Student: A loop tryptophan near the tail of this target, a DUF3846 domain-containing protein, stands out at the binding site. How does the minibinder meet it?

Target: MSRTGYSATVTAPSIRALVINSDGSYEVREVDQAPQSFREIVGGMTETVTTDHCTLWCNADHKELGLPFNSMASFLWWKLQPEMEGVDALYGPVIVTGLADEAGDSDPVSEALVGFYENMNAIRSEWVIEDQDPEAGQTP

Starting binder: NLLNQKKADLYAYIKYVKEFKDEESAKESIKRLFVMMVRSNGGNPFKIPSSISEELVDVVFDDKKDTVAIYYNGKLLVKLSLKKLQ

Folding the sequences together gives this model.
Amino acid sequence: MSRTGYSATVTAPSIRALVINSDGSYEVREVDQAPQSFREIVGGMTETVTTDHCTLWCNADHKELGLPFNSMASFLWWKLQPEMEGVDALYGPVIVTGLADEAGDSDPVSEALVGFYENMNAIRSEWVIEDQDPEAGQTP
Amino acid sequence: NLLNQKKADLYAYIKYVKEFKDEESAKESIKRLFVMMVRSNGGNPFKIPSSISEELVDVVFDDKKDTVAIYYNGKLLVKLSLKKLQ
């Protein structure tokens, strides 16, 4: 097989992923599967937690970087793996994808998992600070 | 603010675990989460030492008022209403 000039660069296709930030914000969006894209989102080298249903990608150096506890991503993980509740947690931004295939590419996050997470997040949004301090809810 | 964010997280988790766990298991789950929040990086908004003793954390449900309270060493730290706003 010979090269006949430049060929188009082929990268793994973009996939739908659930990105959960430590402040409780999230988005469902297309993410390039290039390692640089994942590293940019988590803020460093990635590591993974694999469940029966999905892969959760997080920052491998979160302790060294002092990244904050990601409550909502940890809740999702603990729902999927209840034995980890209170034993370990996720820190910093987290990417949720499907499982890796034979080629090492991730499947997109399932619609069912996104629906579950969005329901959990909607419950979070129901919370209302009754009689709360009027200045407390703003940025510094 | 950070405290309100953590209270919202607690609210979501509490509502969730109460639906799927018996009362004692739900209390343990909430206790473990609270301890992790207090010990976590990125700031402890609850104004108590991050080196808390887990056995001094008590979680109390009041089903009549639909509230959950978290105490540390007998002193109230957090009280959340589980009622939906009308």
């Amino acid at each position: 097989m010979s090269r006949t000039g430049y060929s188009a660069t082929v990268t793994a296709p973009s996939i739908r992923a659930l990105v959960i930030n430590s402040d409780g914000s999230y988005e469902v969006r297309e993410v390039d599967q290039a390692p640089q894209s994942f590293r940019e989102i988590v803020g460093g080298m990635t590591e993974t937690v694999t469940t029966d249903h999905c892969t959760l990608w997080c920052n491998a150096d979160h302790k060294e970087l002092g990244l904050p506890f990601n409550s909502m991503a940890s809740f999702l993980w603990w729902k999927l793996q209840p034995e980890m509740e209170g034993v370990d947690a996720l820190y910093g931004p987290v990417i949720v994808t499907g499982l890796a295939d034979e080629a090492g590419d991730s499947d997109p996050v399932s619609e069912a998992l996104v629906g579950f997470y969005e329901n959990m997040n909607a419950i979070r949004s129901e919370w209302v600070i009754e009689d709360q301090d009027p200045e407390a809810g703003q940025t510094p | 603010n950070l405290l309100n964010q953590k209270k919202a997280d607690l609210y979501a988790y509490i509502k969730y675990v109460k639906e799927f766990k018996d009362e004692e298991s739900a209390k343990e789950s909430i206790k473990r989460l609270f301890v992790m929040m207090v010990r976590s990086n990125g700031g402890n908004p609850f104004k108590i030492p991050s080196s808390i003793s887990e056995e001094l954390v008590d979680v109390v449900f009041d089903d009549k008022k639909d509230t959950v309270a978290i105490y540390y060493n007998g002193k109230l730290l957090v009280k959340l209403s589980l009622k939906k706003l009308q």

Tutor: That is target W127, touched by binder K7, A8 and Y11 in helix 1 and L80 in strand 3. Binder helix 2 covers an aromatic patch, target F69, F75 and W78. All structures and outcomes here are computed predictions, not measurements.

Student: Suppose someone swaps in N1->Y/Y11->M/S40->L/L85->R. Is that an upgrade for binding?

Tutor: No, a predicted downgrade, with no reliable pose. Methionine cannot keep Y11's hydrogen bond to target E126, and arginine puts charge where L85 touches target V128. Either may contribute.

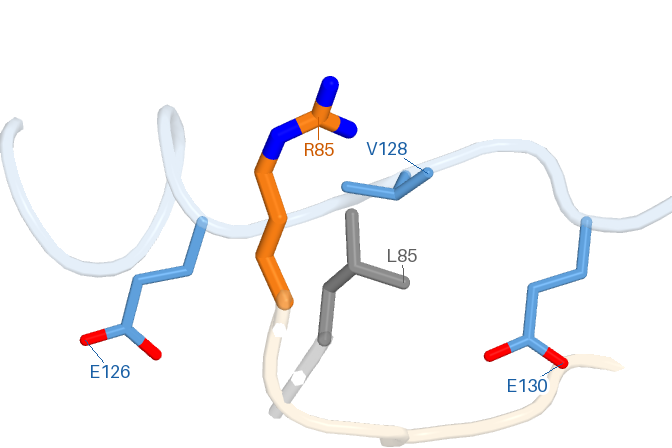
L85->R overlaid on the earlier pose, with the old side chain gray, the new one orange and target E126, V128 and E130 blue. Each close-up shows one of several predicted models, with close polar atoms joined by dashes; a bond that most other predictions lack is treated as absent in the text.

Student: What would you expect L80->V to do to binding strength, if anything?

Tutor: Probably weaken it. Valine seems too short to reach target W127 from strand 3. That contact goes, the binder shifts, and its Y11 loses the hydrogen bond to target E126.

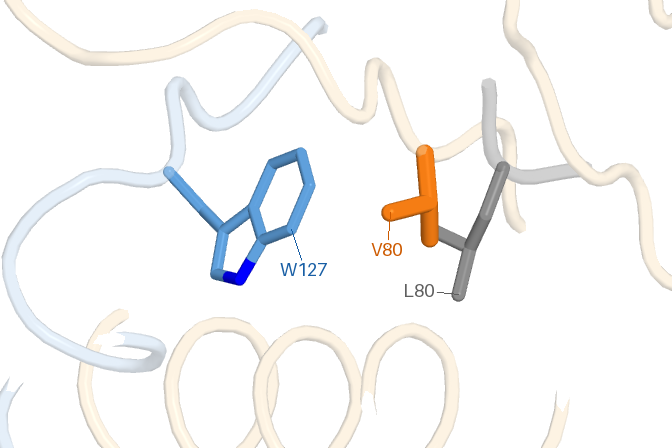
L80->V beside target W127.

Student: Is K6->A/Y13->F/K21->S/S29->N predicted to strengthen or weaken binding?

Tutor: Predicted to weaken it, leaving the placement uncertain. Binder Y13 and S29 originally hydrogen-bond to target E85, while K21 forms a salt bridge with it. Removing the tyrosine hydroxyl and lysine charge plausibly undoes that network.

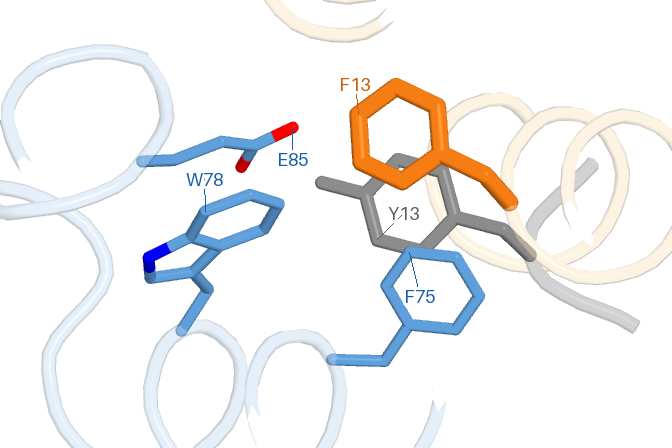
Y13->F beside target F75, W78 and E85.

Student: I'm worried Q5->L/L33->K/I48->S/K79->E might wreck binding. Should I be?

Tutor: Yes, binding is predicted to worsen greatly, and no dependable pose emerges. Binder L33 normally sits against the aromatic patch, where burying a lysine would be costly, though the other mutations may share the blame.

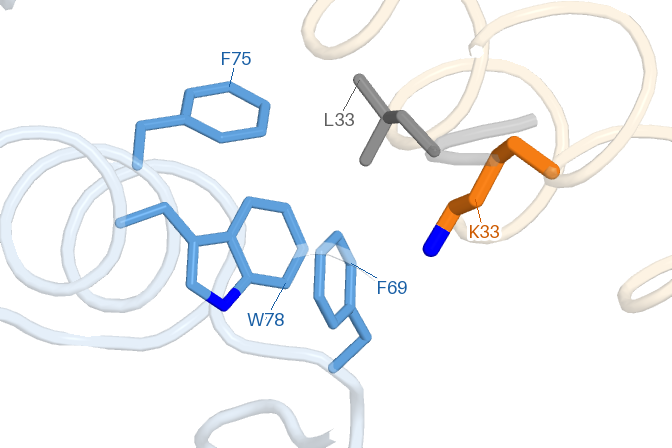
L33->K beside target F69, F75 and W78.

Student: Would swapping in Q5->E/A8->G/A12->R/K15->R be an upgrade?

Tutor: No, a predicted downgrade, without a trustworthy pose. Both alanines lie against target R124. Glycine may loosen helix 1, and arginine at position 12 may crowd and repel that target residue.

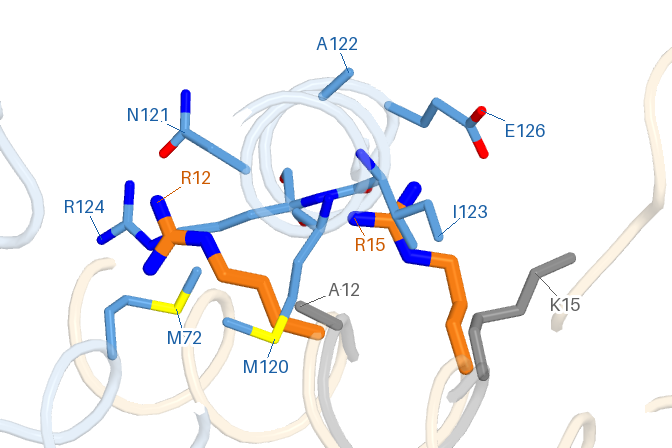
A12->R/K15->R overlaid on the earlier pose, near target M120, I123 and R124.

Student: What should A8->D/D9->N/R32->N/M36->Y do to binding?

Tutor: Probably weaken it severely. With the pose unresolved, I can only infer why: asparagine lacks the charge for D9's salt bridge to target R124, and tyrosine may not fit M36's place against target W78.

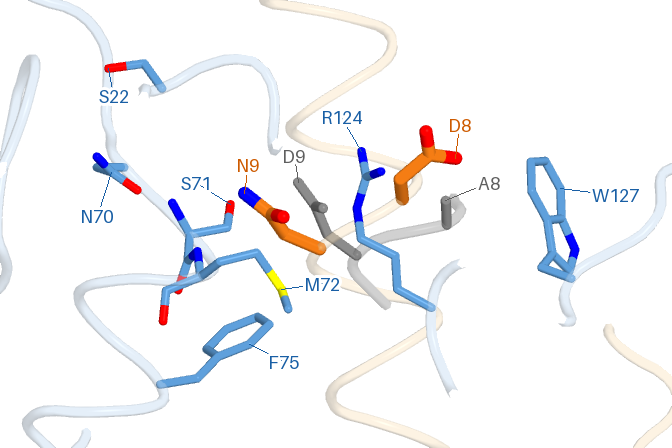
D9->N/A8->D overlaid on the earlier pose, near target S71, R124 and W127.

Student: Does A8->S/D9->K/A12->S/M37->Q strengthen or weaken predicted binding?

Tutor: It is predicted to weaken it sharply, with no clear docking. Lysine reverses the charge facing target R124, while the other mutations make nonpolar contacts polar, including M37's with target F69. No single cause is isolated.

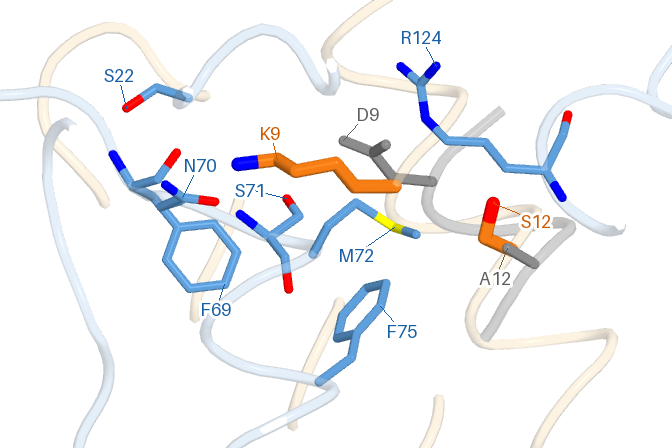
D9->K/A12->S overlaid on the earlier pose, near target S71, F75 and R124.

Student: Should I worry about N1->Y alone?

Tutor: Yes, predicted binding worsens. Neither residue holds a steady target contact at this terminus, so the cause is unclear. Elsewhere, binder D9 loses its packing against target F75, and binder Y11 its hydrogen bond to target E126.

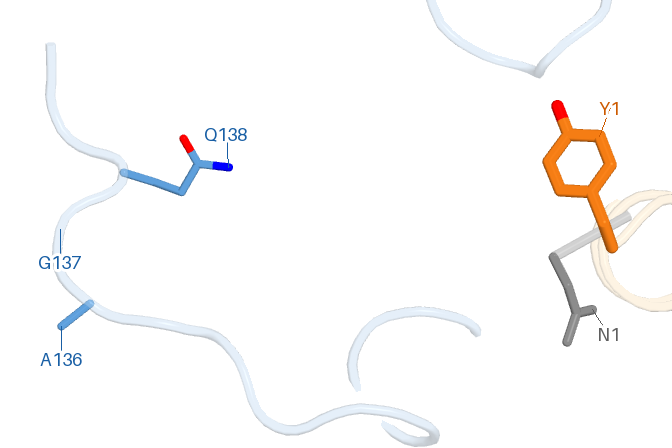
N1->Y with target A136, G137 and Q138.

Student: Suppose Y16->L/M36->H goes in. An upgrade?

Tutor: Yes, a predicted upgrade, and it becomes the current lead. In helix 1, position 16 trades target K79 and F116 for M120, a suitable partner for leucine. In helix 2, histidine keeps target W78 and adds F69, giving up G86, D88 and A89. Binder N41 also gains a hydrogen bond to target G66's backbone. Either mutation could be responsible.

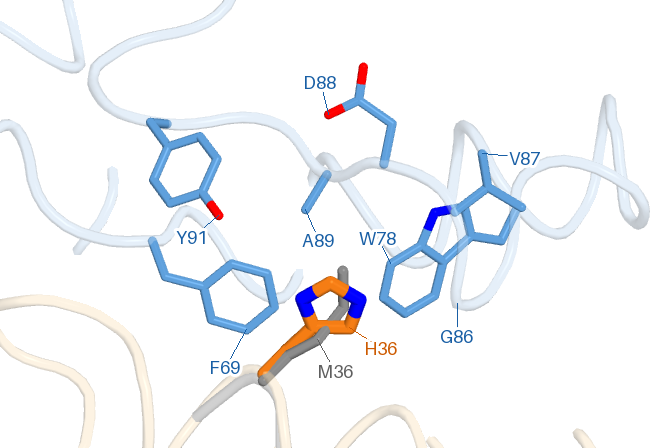
M36->H among target F69, W78, G86 and Y91.

Student: What do you expect from A12->R/L33->E?

Tutor: Probably much weaker binding than the current lead's, and no credible pose. Arginine again faces target R124, while glutamate meets the aromatic patch. Variants with either charge at binder position 33 fare badly, suggesting it needs a nonpolar residue.

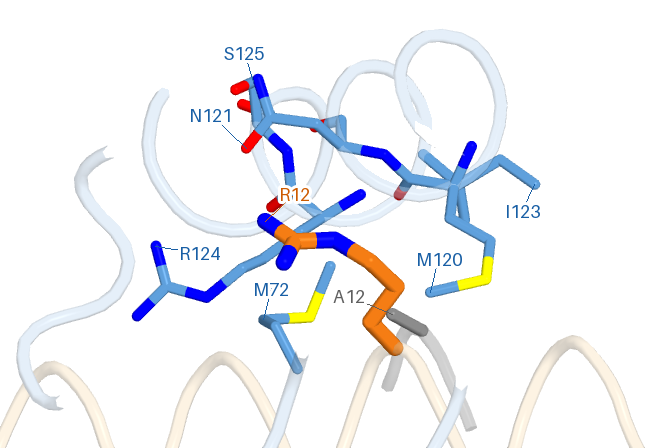
A12->R overlaid on the earlier pose, near target M72, M120 and R124.

Student: Is A12->L predicted to strengthen or weaken binding?

Tutor: Predicted to strengthen it greatly, so this variant becomes the current lead. Alanine touches only target R124, whereas leucine also reaches M72, F75, M120 and I123. It apparently fills a hydrophobic pocket that alanine leaves empty and arginine suits poorly. That seems to outweigh losses such as binder S29's hydrogen bond to target E85.

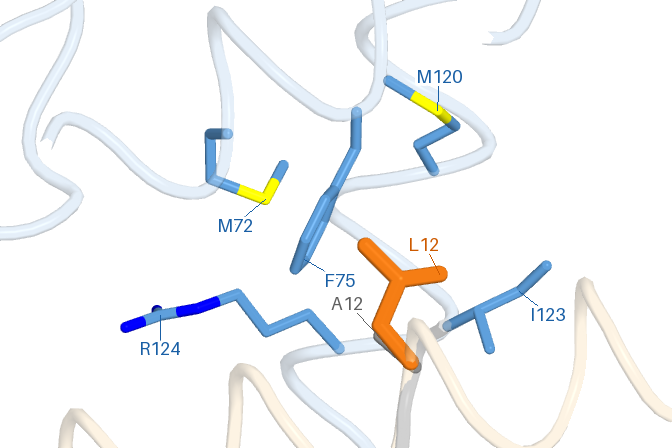
A12->L among target M72, F75, M120, I123 and R124.

Student: I'm worried S40->G might hurt binding. Should I be?

Tutor: Yes, it is predicted to worsen. This loop serine only grazes target F69, and glycine makes no lasting contact. Binder M37 also loses target F69, but other contacts form, so the structure offers no clean explanation.

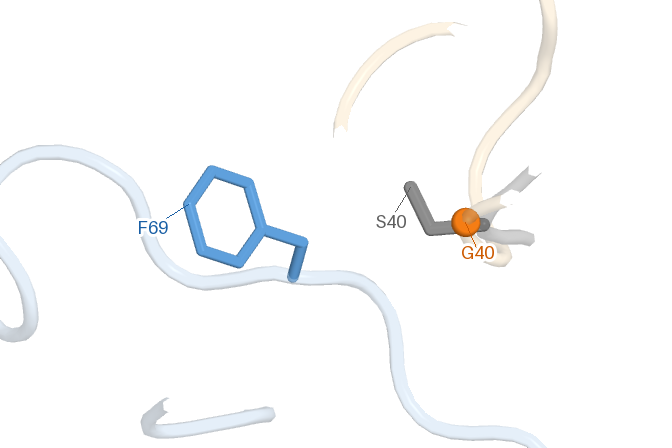
S40->G beside target F69.

Student: Would N4->D/Y11->M/L76->E/L80->T be an upgrade?

Tutor: No, a large predicted downgrade. Position 11 keeps target W127 but loses I123 and E126. Binder positions 4 and 7 let go of W127, threonine at 80 scarcely reaches it, and the binder shifts. New contacts there from binder K15 and L82 apparently cannot compensate.

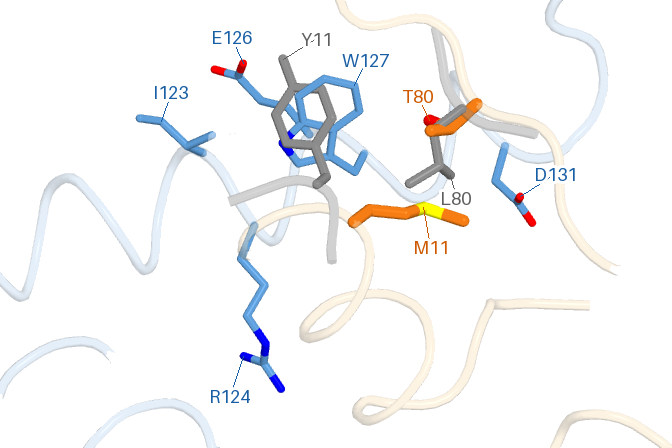
Y11->M/L80->T near target I123, E126 and W127.

Student: What would L33->H/N44->E do to binding?

Tutor: Probably weaken it greatly, with no settled pose. Binder N44 has no stable target contact, so suspicion falls on polar histidine replacing leucine against target F69 and F75.

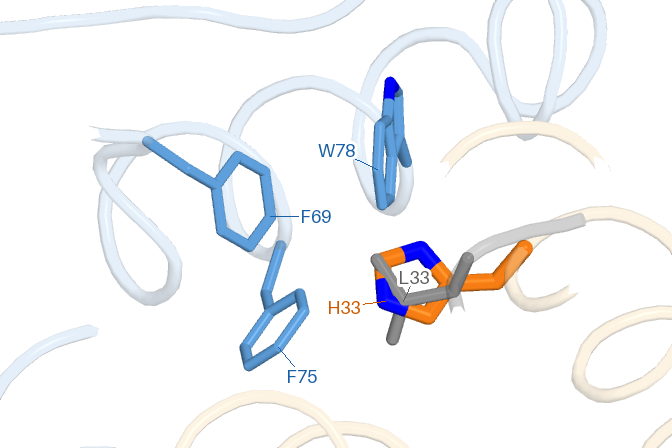
L33->H beside target F69, F75 and W78.

Student: Is F20->E/S40->G/S51->I/L56->D predicted to strengthen or weaken binding?

Tutor: Predicted to strengthen it, and all four mutations enter the current lead. In helix 1, F20 only brushes target K79, whereas glutamate forms a salt bridge with it. Binder H36 gains a hydrogen bond to target G86's backbone. Glycine 40 skims target G66 to P68, and loop positions 51 and 56 stay off the interface. Since S40->G alone is unfavorable, the salt bridge is a plausible but unproven cause.

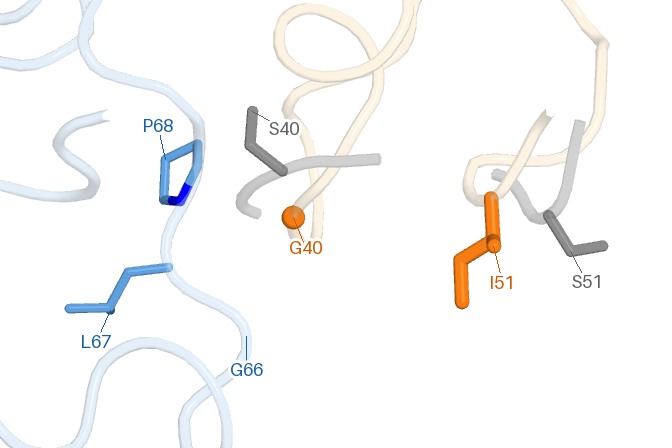
S40->G/S51->I with target G66, L67 and P68, the old binder overlaid on the new pose.

Student: Should I fear for binding with R32->K/F34->L/N41->G/K79->E?

Tutor: Yes, it is predicted to worsen. Binder N41 nestles against target G66 with a backbone hydrogen bond; glycine bonds to target L67 instead and loses the packing. Binder H36 also loses its bond to target G86. These losses may outweigh lysine 32's contacts with target E85 and G86.

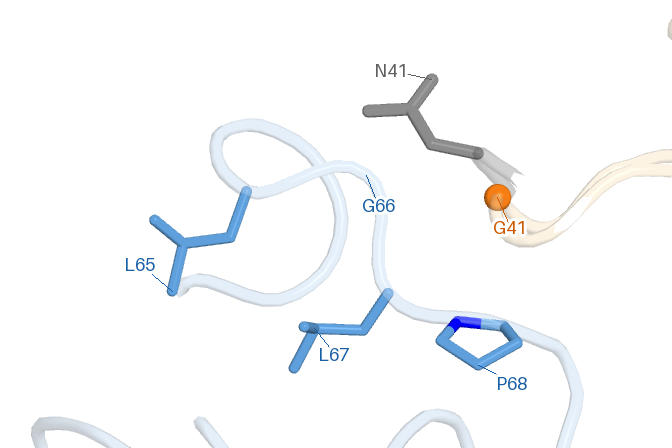
N41->G beside target L65, G66, L67 and P68.

Student: Suppose someone swaps in N4->Q/R32->K. An upgrade?

Tutor: No, more of a wash in the prediction, so the current lead stays. Position 4 moves from target I129 to W127, lysine settles against target G86, and binder L85 loses target V128. These conservative mutations seem merely to trade contacts.

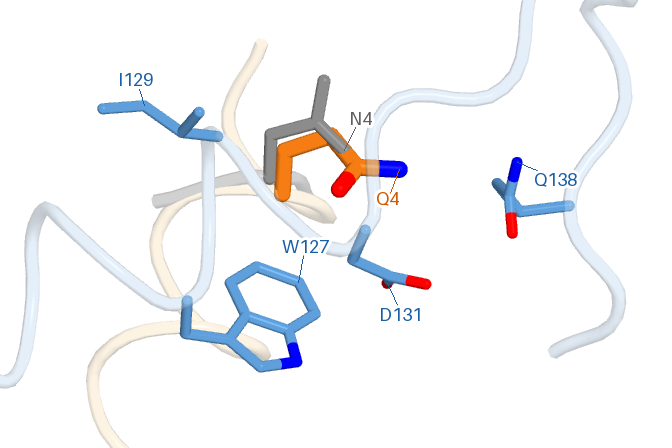
N4->Q near target W127 and I129.

Student: What would you expect L3->S/H36->E/G40->L/L76->H to do?

Tutor: Probably weaken binding greatly. Glutamate keeps H36's hydrogen bond to target Y91 but loses F69, G86, D88 and A89, perhaps repelled by D88. Leucine 40 reaches target F69, yet position 76 leaves target A136, the pose moves, and binder N41 loses its backbone bond to target G66.

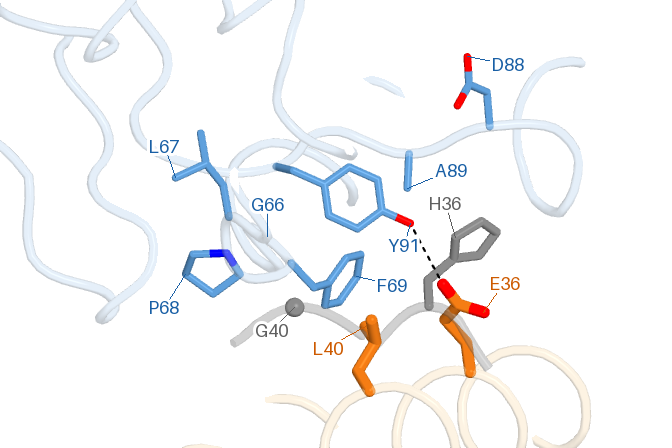
H36->E/G40->L near target F69, D88 and Y91.

Student: Which design is best overall?

Tutor: The one carrying A12->L/Y16->L/F20->E/M36->H/S40->G/S51->I/L56->D. It has a confidently modelled interface and far better predicted binding than the start.

Final binder: NLLNQKKADLYLYIKLVKEEKDEESAKESIKRLFVHMVRGNGGNPFKIPSIISEEDVDVVFDDKKDTVAIYYNGKLLVKLSLKKLQ

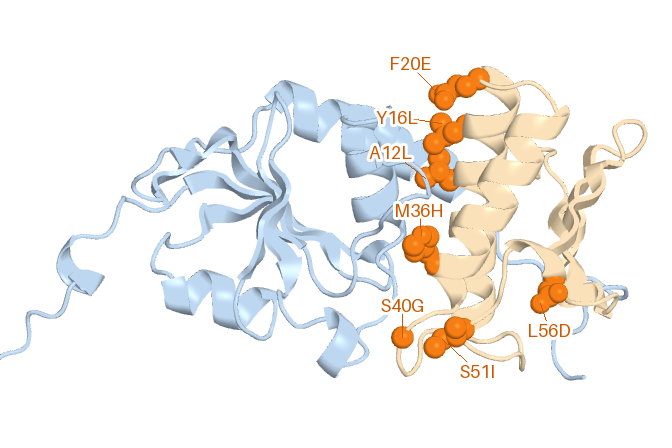
The final complex, with the target pale blue, the binder pale orange and side chains that differ from the start as orange spheres.

Student: What does this target want from a binder?

Tutor: The predictions favor leucine at binder position 12, the clearest single gain, in the pocket around target M72 and M120. They also favor leucine at 33 on the aromatic patch and at 80 against target W127.

Around these, they favor polar partners: binder D9 for target R124, Y11 for target E126, Y13 and K21 for target E85, E20 for target K79, H36 for target G86 and Y91, and N41 for target G66. These preferences, like leucine at 16, are less certain because they come from combined mutations. The predictions disfavor charged or polar residues at 33, arginine at 12, glutamate at 36, losing the acid at 9 and shortening the side chain at 80.